# Fitting a minibinder to the loops of a macro domain

This site on a macro domain-containing protein poses a mixed chemical problem. Its loops present hydrophobic side chains and backbone polar groups, with lysines and arginines close by, so a binder has to cover greasy surface while compensating any polar group it takes out of water.

Target sequence: MVEFVIGTDIFKHDGDLYLITVNCIGVMGAGLAKSFKEMHPDLYERYRHDCKMKMITIGNPVIYQADNGKRYMMFPTKDRWQDPSQASYISAGLTWMVDSVGEGEEIDPKWKIVIPPLGCANGGLNFNEVRETIKTFGEAMPNPIVVVYPPWMESSETWD

The starting minibinder, 94 residues long: NDEKSNLTKKQAKKLLKGVKELPNGKEYLKEMIDLSKDKDMSPDDVVDDMVFKYDNFYDVVEKVQEDAAKEGDDNGEKVTSDEFIELLEEALNQ

This is the structural model for those sequences.
């Protein structure tokens, strides 16, 4: 079941796994990724290292567990920080999630998953299209899914 | 090679200005020229290589990303490999 709710801070929404929009070269200078870096500098250092080792690539997210008991998925929406997001990057990462859910797998089927508007802020993708993509893939998962998006993305004049 | 990068000319200029201000900025600019010319690397590949190698170069790139996001500077003319080399040489020579 995929729910769409209005909110400006995904970290205020209760869940087990939070998707963090990232690039694959290890730069967290803007948007949600910068907020995450400020909250979890130790996990930021892991992300940077894992990018260096080519472990985080388009379609290949990585999940970290924080000291607070929450989990954070480094979900690539850009290859390089200067690249635009592409709809295919979103689909590739969501496909990985569908393929990775199960008992004893990377994603526990009971986890509540909190998803930002993937690639729609600095990445430039249209939220109306991305929401349909998330809905389609999320309905293939057993997990409760909430997509948290800001109120200004309700219109065609969505801003980053 | 005249391949365009996803880096705009404005972003490239800001990056190289920030790099030049680093204590070892001249060494970085020379290394980037070598990568561009001797290794025939694209501007995007050069920047990636330097980001992976050097923490203070990484910090410059983070600042450029932050500034670009605030200014909405994603739609400018993209830099070519030849133009990037010219900017590198200009930055090295002040």
């Amino acid at each position: 079941m995929v729910e769409f709710v209005i909110g400006t801070d995904i970290f205020k929404h209760d869940g087990d796994l939070y998707l963090i929009t990232v690039n694959c070269i290890g730069v967290m200078g803007a948007g949600l990724a910068k907020s995450f870096k400020e909250m979890h500098p130790d996990l930021y250092e892991r992300y940077r290292h894992d990018c260096k080792m080519k472990m985080i690539t388009i379609g290949n997210p990585v999940i970290y567990q924080a000291d607070n008991g929450k989990r954070y998925m480094m979900f690539p929406t850009k290859d390089r920080w200067q690249d635009p997001s592409q709809a295919s990057y979103i689909s590739a990462g969501l496909t990985w999630m569908v393929d990775s859910v199960g008992e004893g797998e990377e994603i526990d089927p009971k986890w509540k998953i909190v998803i930002p508007p993937l690639g729609c802020a600095n990445g430039g993708l249209n939220f109306n299209e991305v929401r349909e993509t998330i809905k389609t893939f999320g309905e293939a998962m057993p997990n409760p899914i909430v997509v948290v998006y800001p109120p200004w993305m309700e219109s065609s004049e969505t801003w980053d | 090679n005249d391949e365009k990068s996803n880096l705009t000319k404005k972003q490239a200029k800001k990056l190289l200005k920030g790099v030049k201000e680093l204590p070892n900025g001249k060494e970085y600019l020379k290394e980037m020229i070598d990568l561009s010319k001797d290794k025939d690397m694209s501007p995007d590949d050069v920047v990636d290589d330097m980001v992976f190698k050097y923490d203070n170069f990484y910090d410059v790139v983070e600042k450029v990303q932050e500034d670009a996001a605030k200014e909405g500077d994603d739609n400018g003319e993209k830099v070519t490999s030849d133009e990037f080399i010219e900017l590198l040489e200009e930055a090295l020579n002040q």

All structures and binding outcomes here come from computation, not measurement. Each mutant is compared with the parent sequence, meaning the best design up to that point, and every substitution is in the binder.

## D to T at position 48

With D to T at position 48, in helix 3, predicted affinity increases greatly. The starting design has no reliable placement on the target, whereas this mutant docks with T48 grazing target I25 and R80. So light a contact hardly explains the gain, though removing a carboxylate may make I25 easier to cover. This mutant becomes the parent sequence.

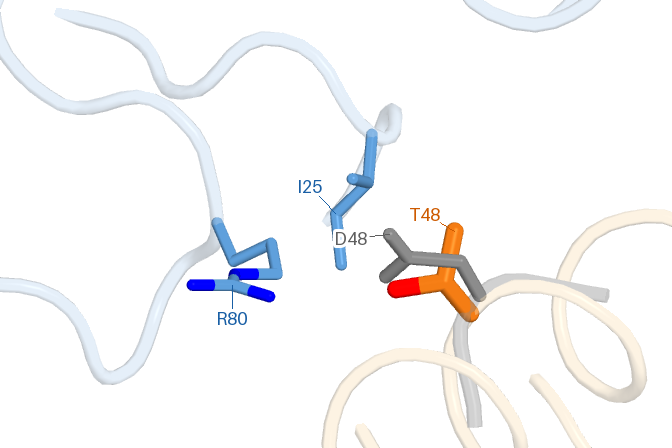
D to T at position 48, with the old side chain in gray, the new one in orange, and target I25 and R80 in blue. Only one of the repeated predictions is pictured each time, with dashes for its possible hydrogen bonds; the discussion ignores those that don't recur across predictions.

## F to K at position 52

F to K at position 52, also in helix 3, gives a much poorer predicted binder. F52 rests against target I25, C51 and K52, with a backbone hydrogen bond to that lysine. The replacement only brushes target C51, K52 and K54, and binder Q11 and Q65 lose packing too. Lost hydrophobic cover and charge repulsion probably both matter.

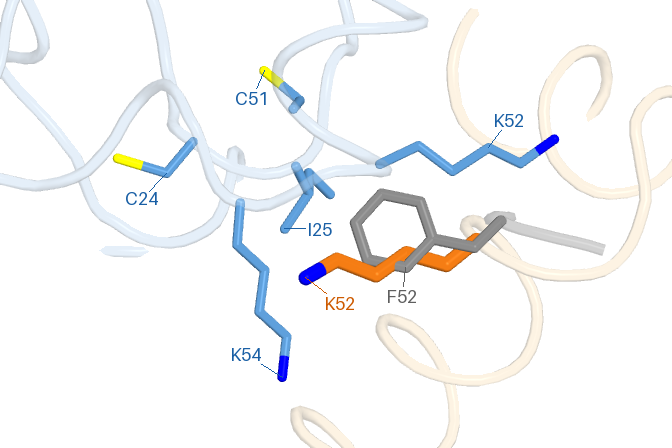
F to K at position 52, beside target I25, C51, K52 and K54.

## V to D at position 51 and V to Y at position 64

Combining V to D at position 51 with V to Y at position 64 is strongly disfavored by the calculation. In the parent sequence, V51 lightly touches target I25, while V64 in helix 4 leans on target W81. The mutant has no dependable docking arrangement. Buried charge or added bulk could be responsible.

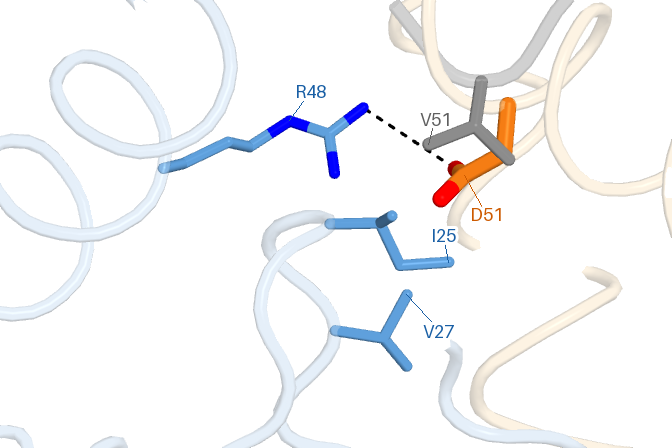
V to D at position 51, near target I25, V27 and R48.

## N to L at position 6

N to L at position 6 comes out far behind in the prediction. N6, in a binder loop, lies against target Q82 and D83 and hydrogen bonds to D83. Leucine's side chain cannot make that bond, which may be why the complex is no longer well defined.

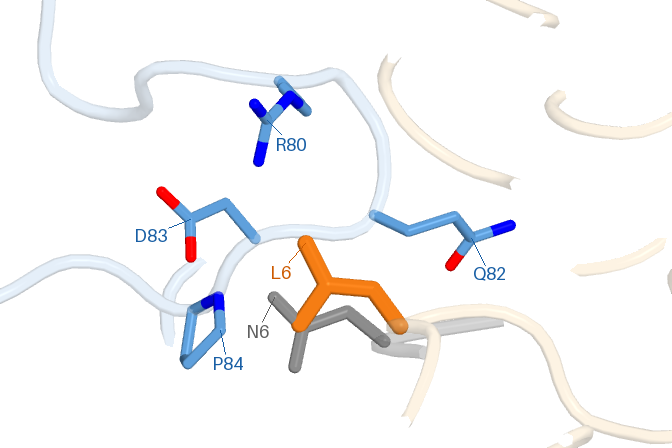
N to L at position 6, with target Q82 and D83.

## Q to L at position 65

Predicted affinity decreases sharply with Q to L at position 65. From helix 4, Q65 contacts target V27, G29, A30 and W81 and hydrogen bonds to the G29 backbone. The leucine mutant finds no convincing placement, suggesting that this loop needs a polar partner as well as packing.

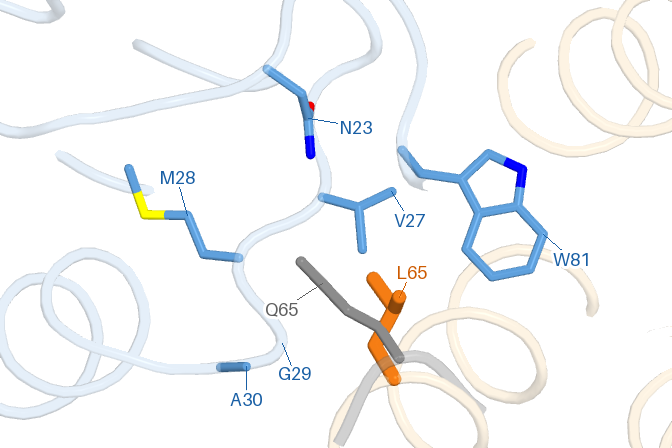
Q to L at position 65, among target V27, G29, A30 and W81.

## N to F at position 6

The calculation heavily disfavors N to F at position 6. Where N6 meets target Q82 and D83, phenylalanine leaves the binding mode uncertain. As with leucine, a nonpolar group seems a poor match for the aspartate.

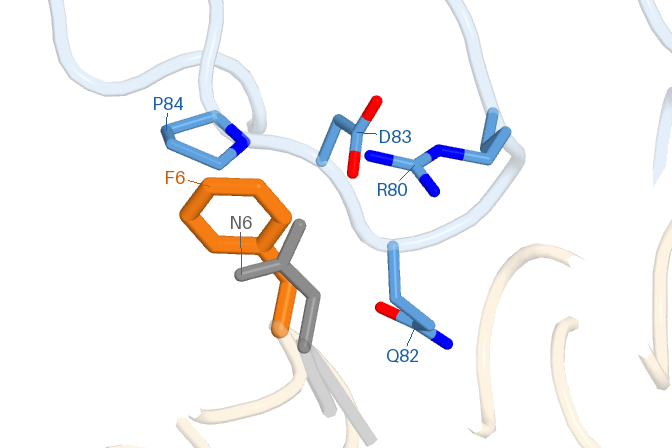
N to F at position 6, near target Q82, D83 and P84.

## N to Y at position 6 and V to W at position 64

The mutant with N to Y at position 6 and V to W at position 64 is a far poorer predicted binder. Y6 sits against target R80 and D83 without asparagine's hydrogen bond, while W64 keeps target W81 and adds Q82. Binder V47 and V51 gain contacts, but L7 and D44 lose interactions with target Q82, and Q11 leaves W81. The larger rings may disturb the fit, though their effects cannot be separated.

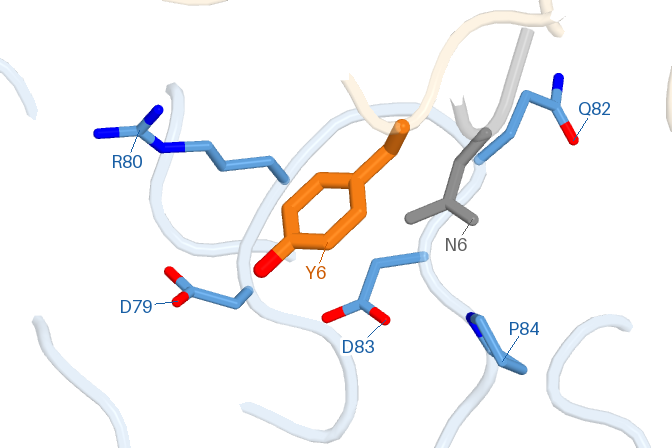
N to Y at position 6, alongside target R80, Q82 and D83.

## F to N at position 52

F to N at position 52 comes out behind in the prediction. The ring's packing against target I25, C51 and K52 shrinks to a glancing contact with K52. The penalty is smaller than with lysine, plausibly because asparagine adds no positive charge.

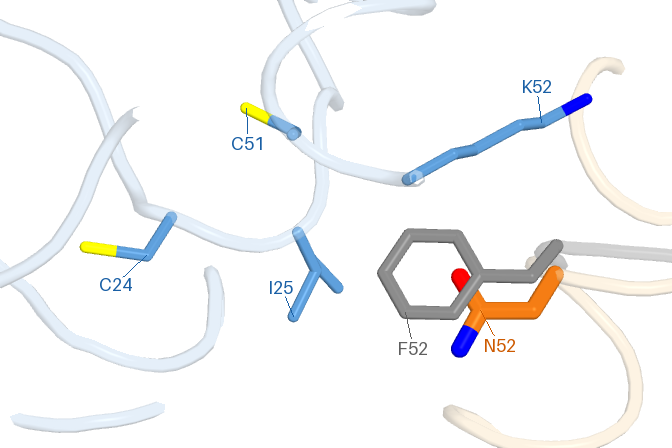
F to N at position 52, with target I25, C51 and K52.

## L to E at position 7 and A to R at position 69

Predicted affinity decreases steeply when L to E at position 7 accompanies A to R at position 69. In the parent sequence, loop residue L7 packs against target Q82, and A69 in helix 4 just reaches target A30. With both charged, no trustworthy complex emerges, and either substitution could be the cause.

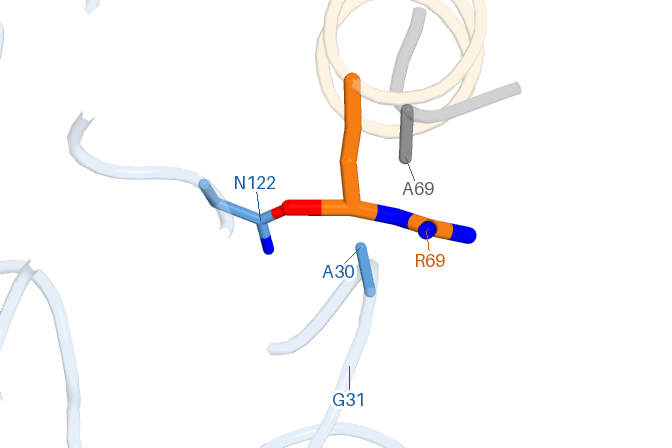
A to R at position 69, near target A30, G31 and N122.

## N to K at position 6 and F to R at position 52

Together, N to K at position 6 and F to R at position 52 are strongly disfavored by the calculation. The mutant gives up both the amide that bonds to target D83 and the ring covering target I25 and C51, and it fails to dock reliably. Lysine could in principle pair with D83, but any such attraction appears insufficient here.

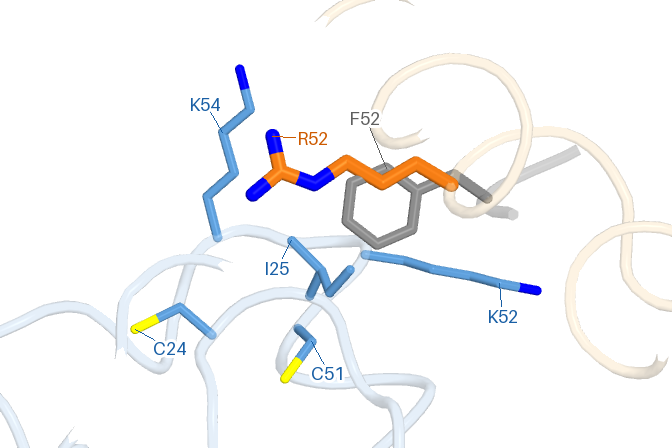
F to R at position 52, beside target I25, C51 and K52.

## F to N at position 52 and E to D at position 62

Pairing F to N at position 52 with E to D at position 62 makes a much poorer predicted binder. N52 only skims target K52 and K54. In helix 4, D62 keeps the salt bridge to target K37 but trades packing on V27 and M28 for hydrogen bonds to the M28 and G29 backbone. Since N52 alone costs less, glutamate's extra methylene probably supplies useful packing.

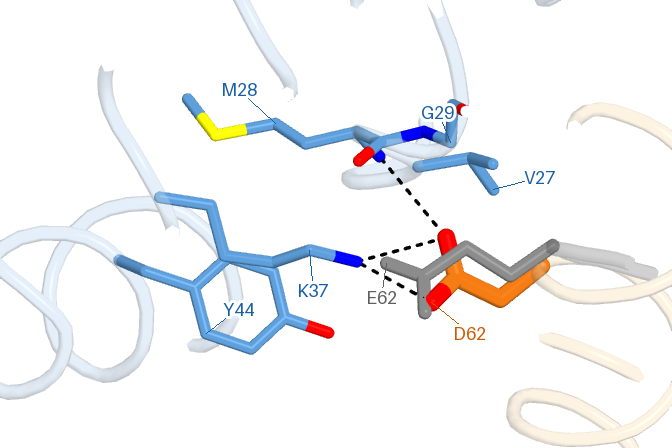
E to D at position 62, with target V27, M28, G29 and K37.

## V to M at position 51 and Y to H at position 58

V to M at position 51 with Y to H at position 58 comes out far ahead in the prediction. Where valine only grazes target I25, methionine packs against I25 and V27. In helix 4, H58 retains tyrosine's hydrogen bond to the target G26 backbone and its packing on R48, but gives up packing on G26 and V27 and all contact with Y44. Binder E62 now lies against Y44.

Fuller hydrophobic cover and reduced crowding are both plausible, but neither substitution is tested alone. Both enter the parent sequence.

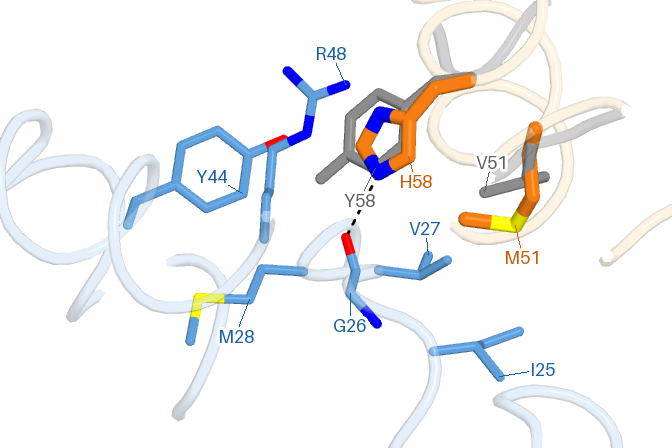
V to M at position 51 and Y to H at position 58, among target I25, G26, V27, Y44 and R48.

## L to N at position 7 and F to L at position 52

With L to N at position 7 and F to L at position 52, predicted affinity decreases greatly. Position 7 loses its hold on target Q82, and L52 makes only faint contact with target I25 and K52. The binder shifts, gaining a salt bridge from its D59 to target R48 but pulling its N6 off Q82 and D83. Weaker packing at either position could drive that movement.

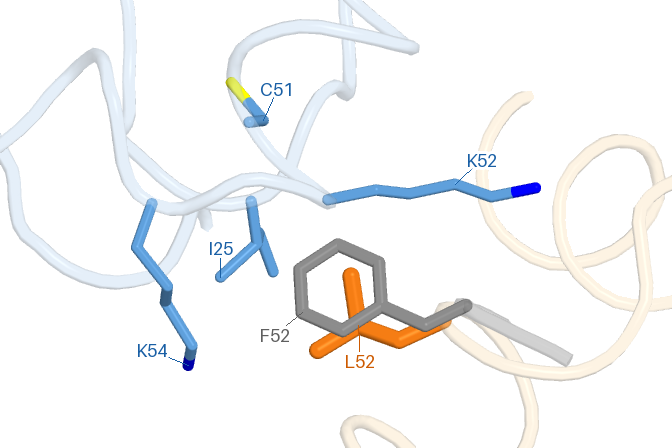
F to L at position 52, near target I25, C51 and K52.

## M to I at position 51

M to I at position 51 is favored by the calculation. Isoleucine keeps methionine's packing on target V27 but not on I25. Binder E62 exchanges packing on target Y44 for G29, and binder Q65 leaves V27. These contacts do not clearly explain the gain, although a less flexible side chain may cost less to immobilize. I51 is carried forward.

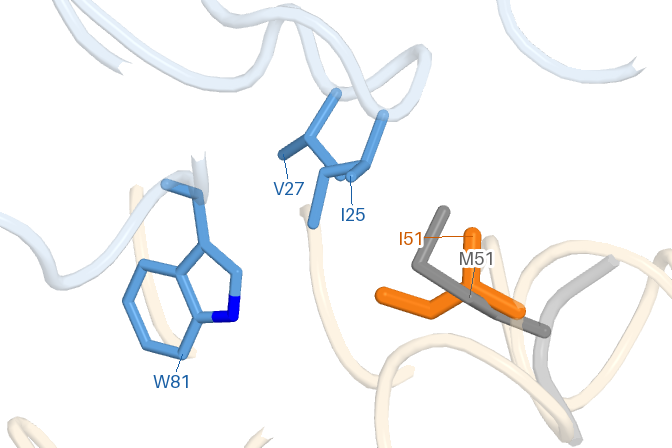
M to I at position 51, with target I25, V27 and W81.

## F to G at position 52

F to G at position 52 yields a poorer predicted binder. Packing on target I25, C51 and K52 dwindles to a light touch on K52, while binder I51 and V64 lose target V27 and W81, respectively. The ring apparently helps seat the surrounding interface, and glycine may also loosen the helix.

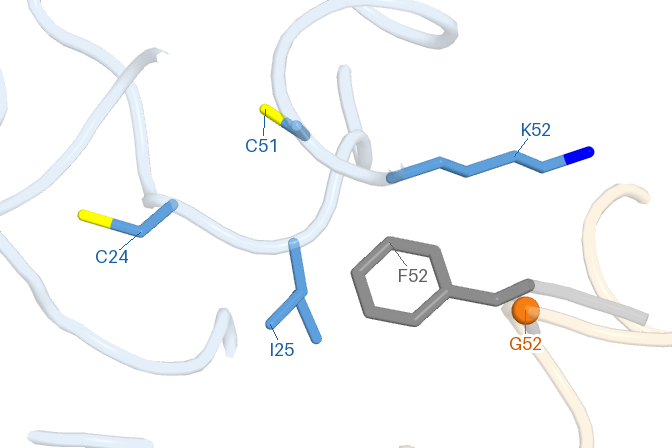
F to G at position 52, beside target C24, I25, C51 and K52.

## What this target wants from a binder

The best design overall: NDEKSNLTKKQAKKLLKGVKELPNGKEYLKEMIDLSKDKDMSPDDVVTDMIFKYDNFHDVVEKVQEDAAKEGDDNGEKVTSDEFIELLEEALNQ

It carries D to T at position 48, V to I at position 51 and Y to H at position 58. It is a far better predicted binder than the start, with a confidently modelled interface.

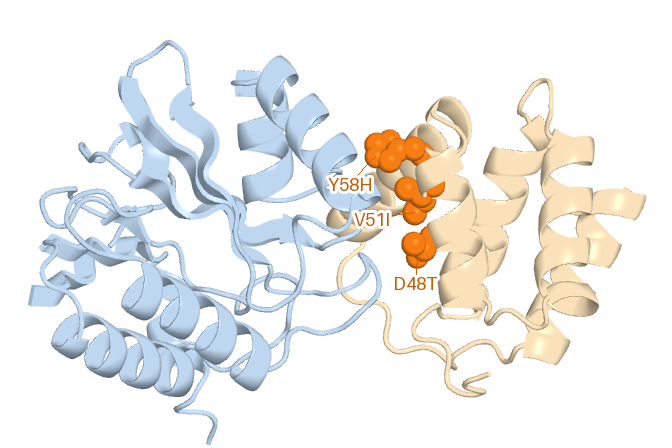
The whole final complex, with the target pale blue, the binder pale orange, and the substituted T48, I51 and H58 as orange spheres.

The predictions favor uncharged cover for target I25, V27 and C51: threonine at binder position 48, isoleucine at 51 and phenylalanine at 52. They also favor polar partners for the target backbone from G26 to A30, supplied by H58, E62 and Q65, with the caveat that H58 is never assessed alone.

At the other target loop, binder V61, V64 and Q11 pack around W81, L7 meets Q82, and N6 hydrogen bonds to D83. Acidic binder residues D45, D55, E62 and E66 pair with target R80, R48, K37 and K34, respectively.

The calculation disfavors hydrophobic replacements for the amides at positions 6 and 65, every tested replacement of F52, and probably a shorter acid at 62. Charges at 7, 51 or 69 and large rings at 64 also warrant caution, though that evidence comes only from double mutants.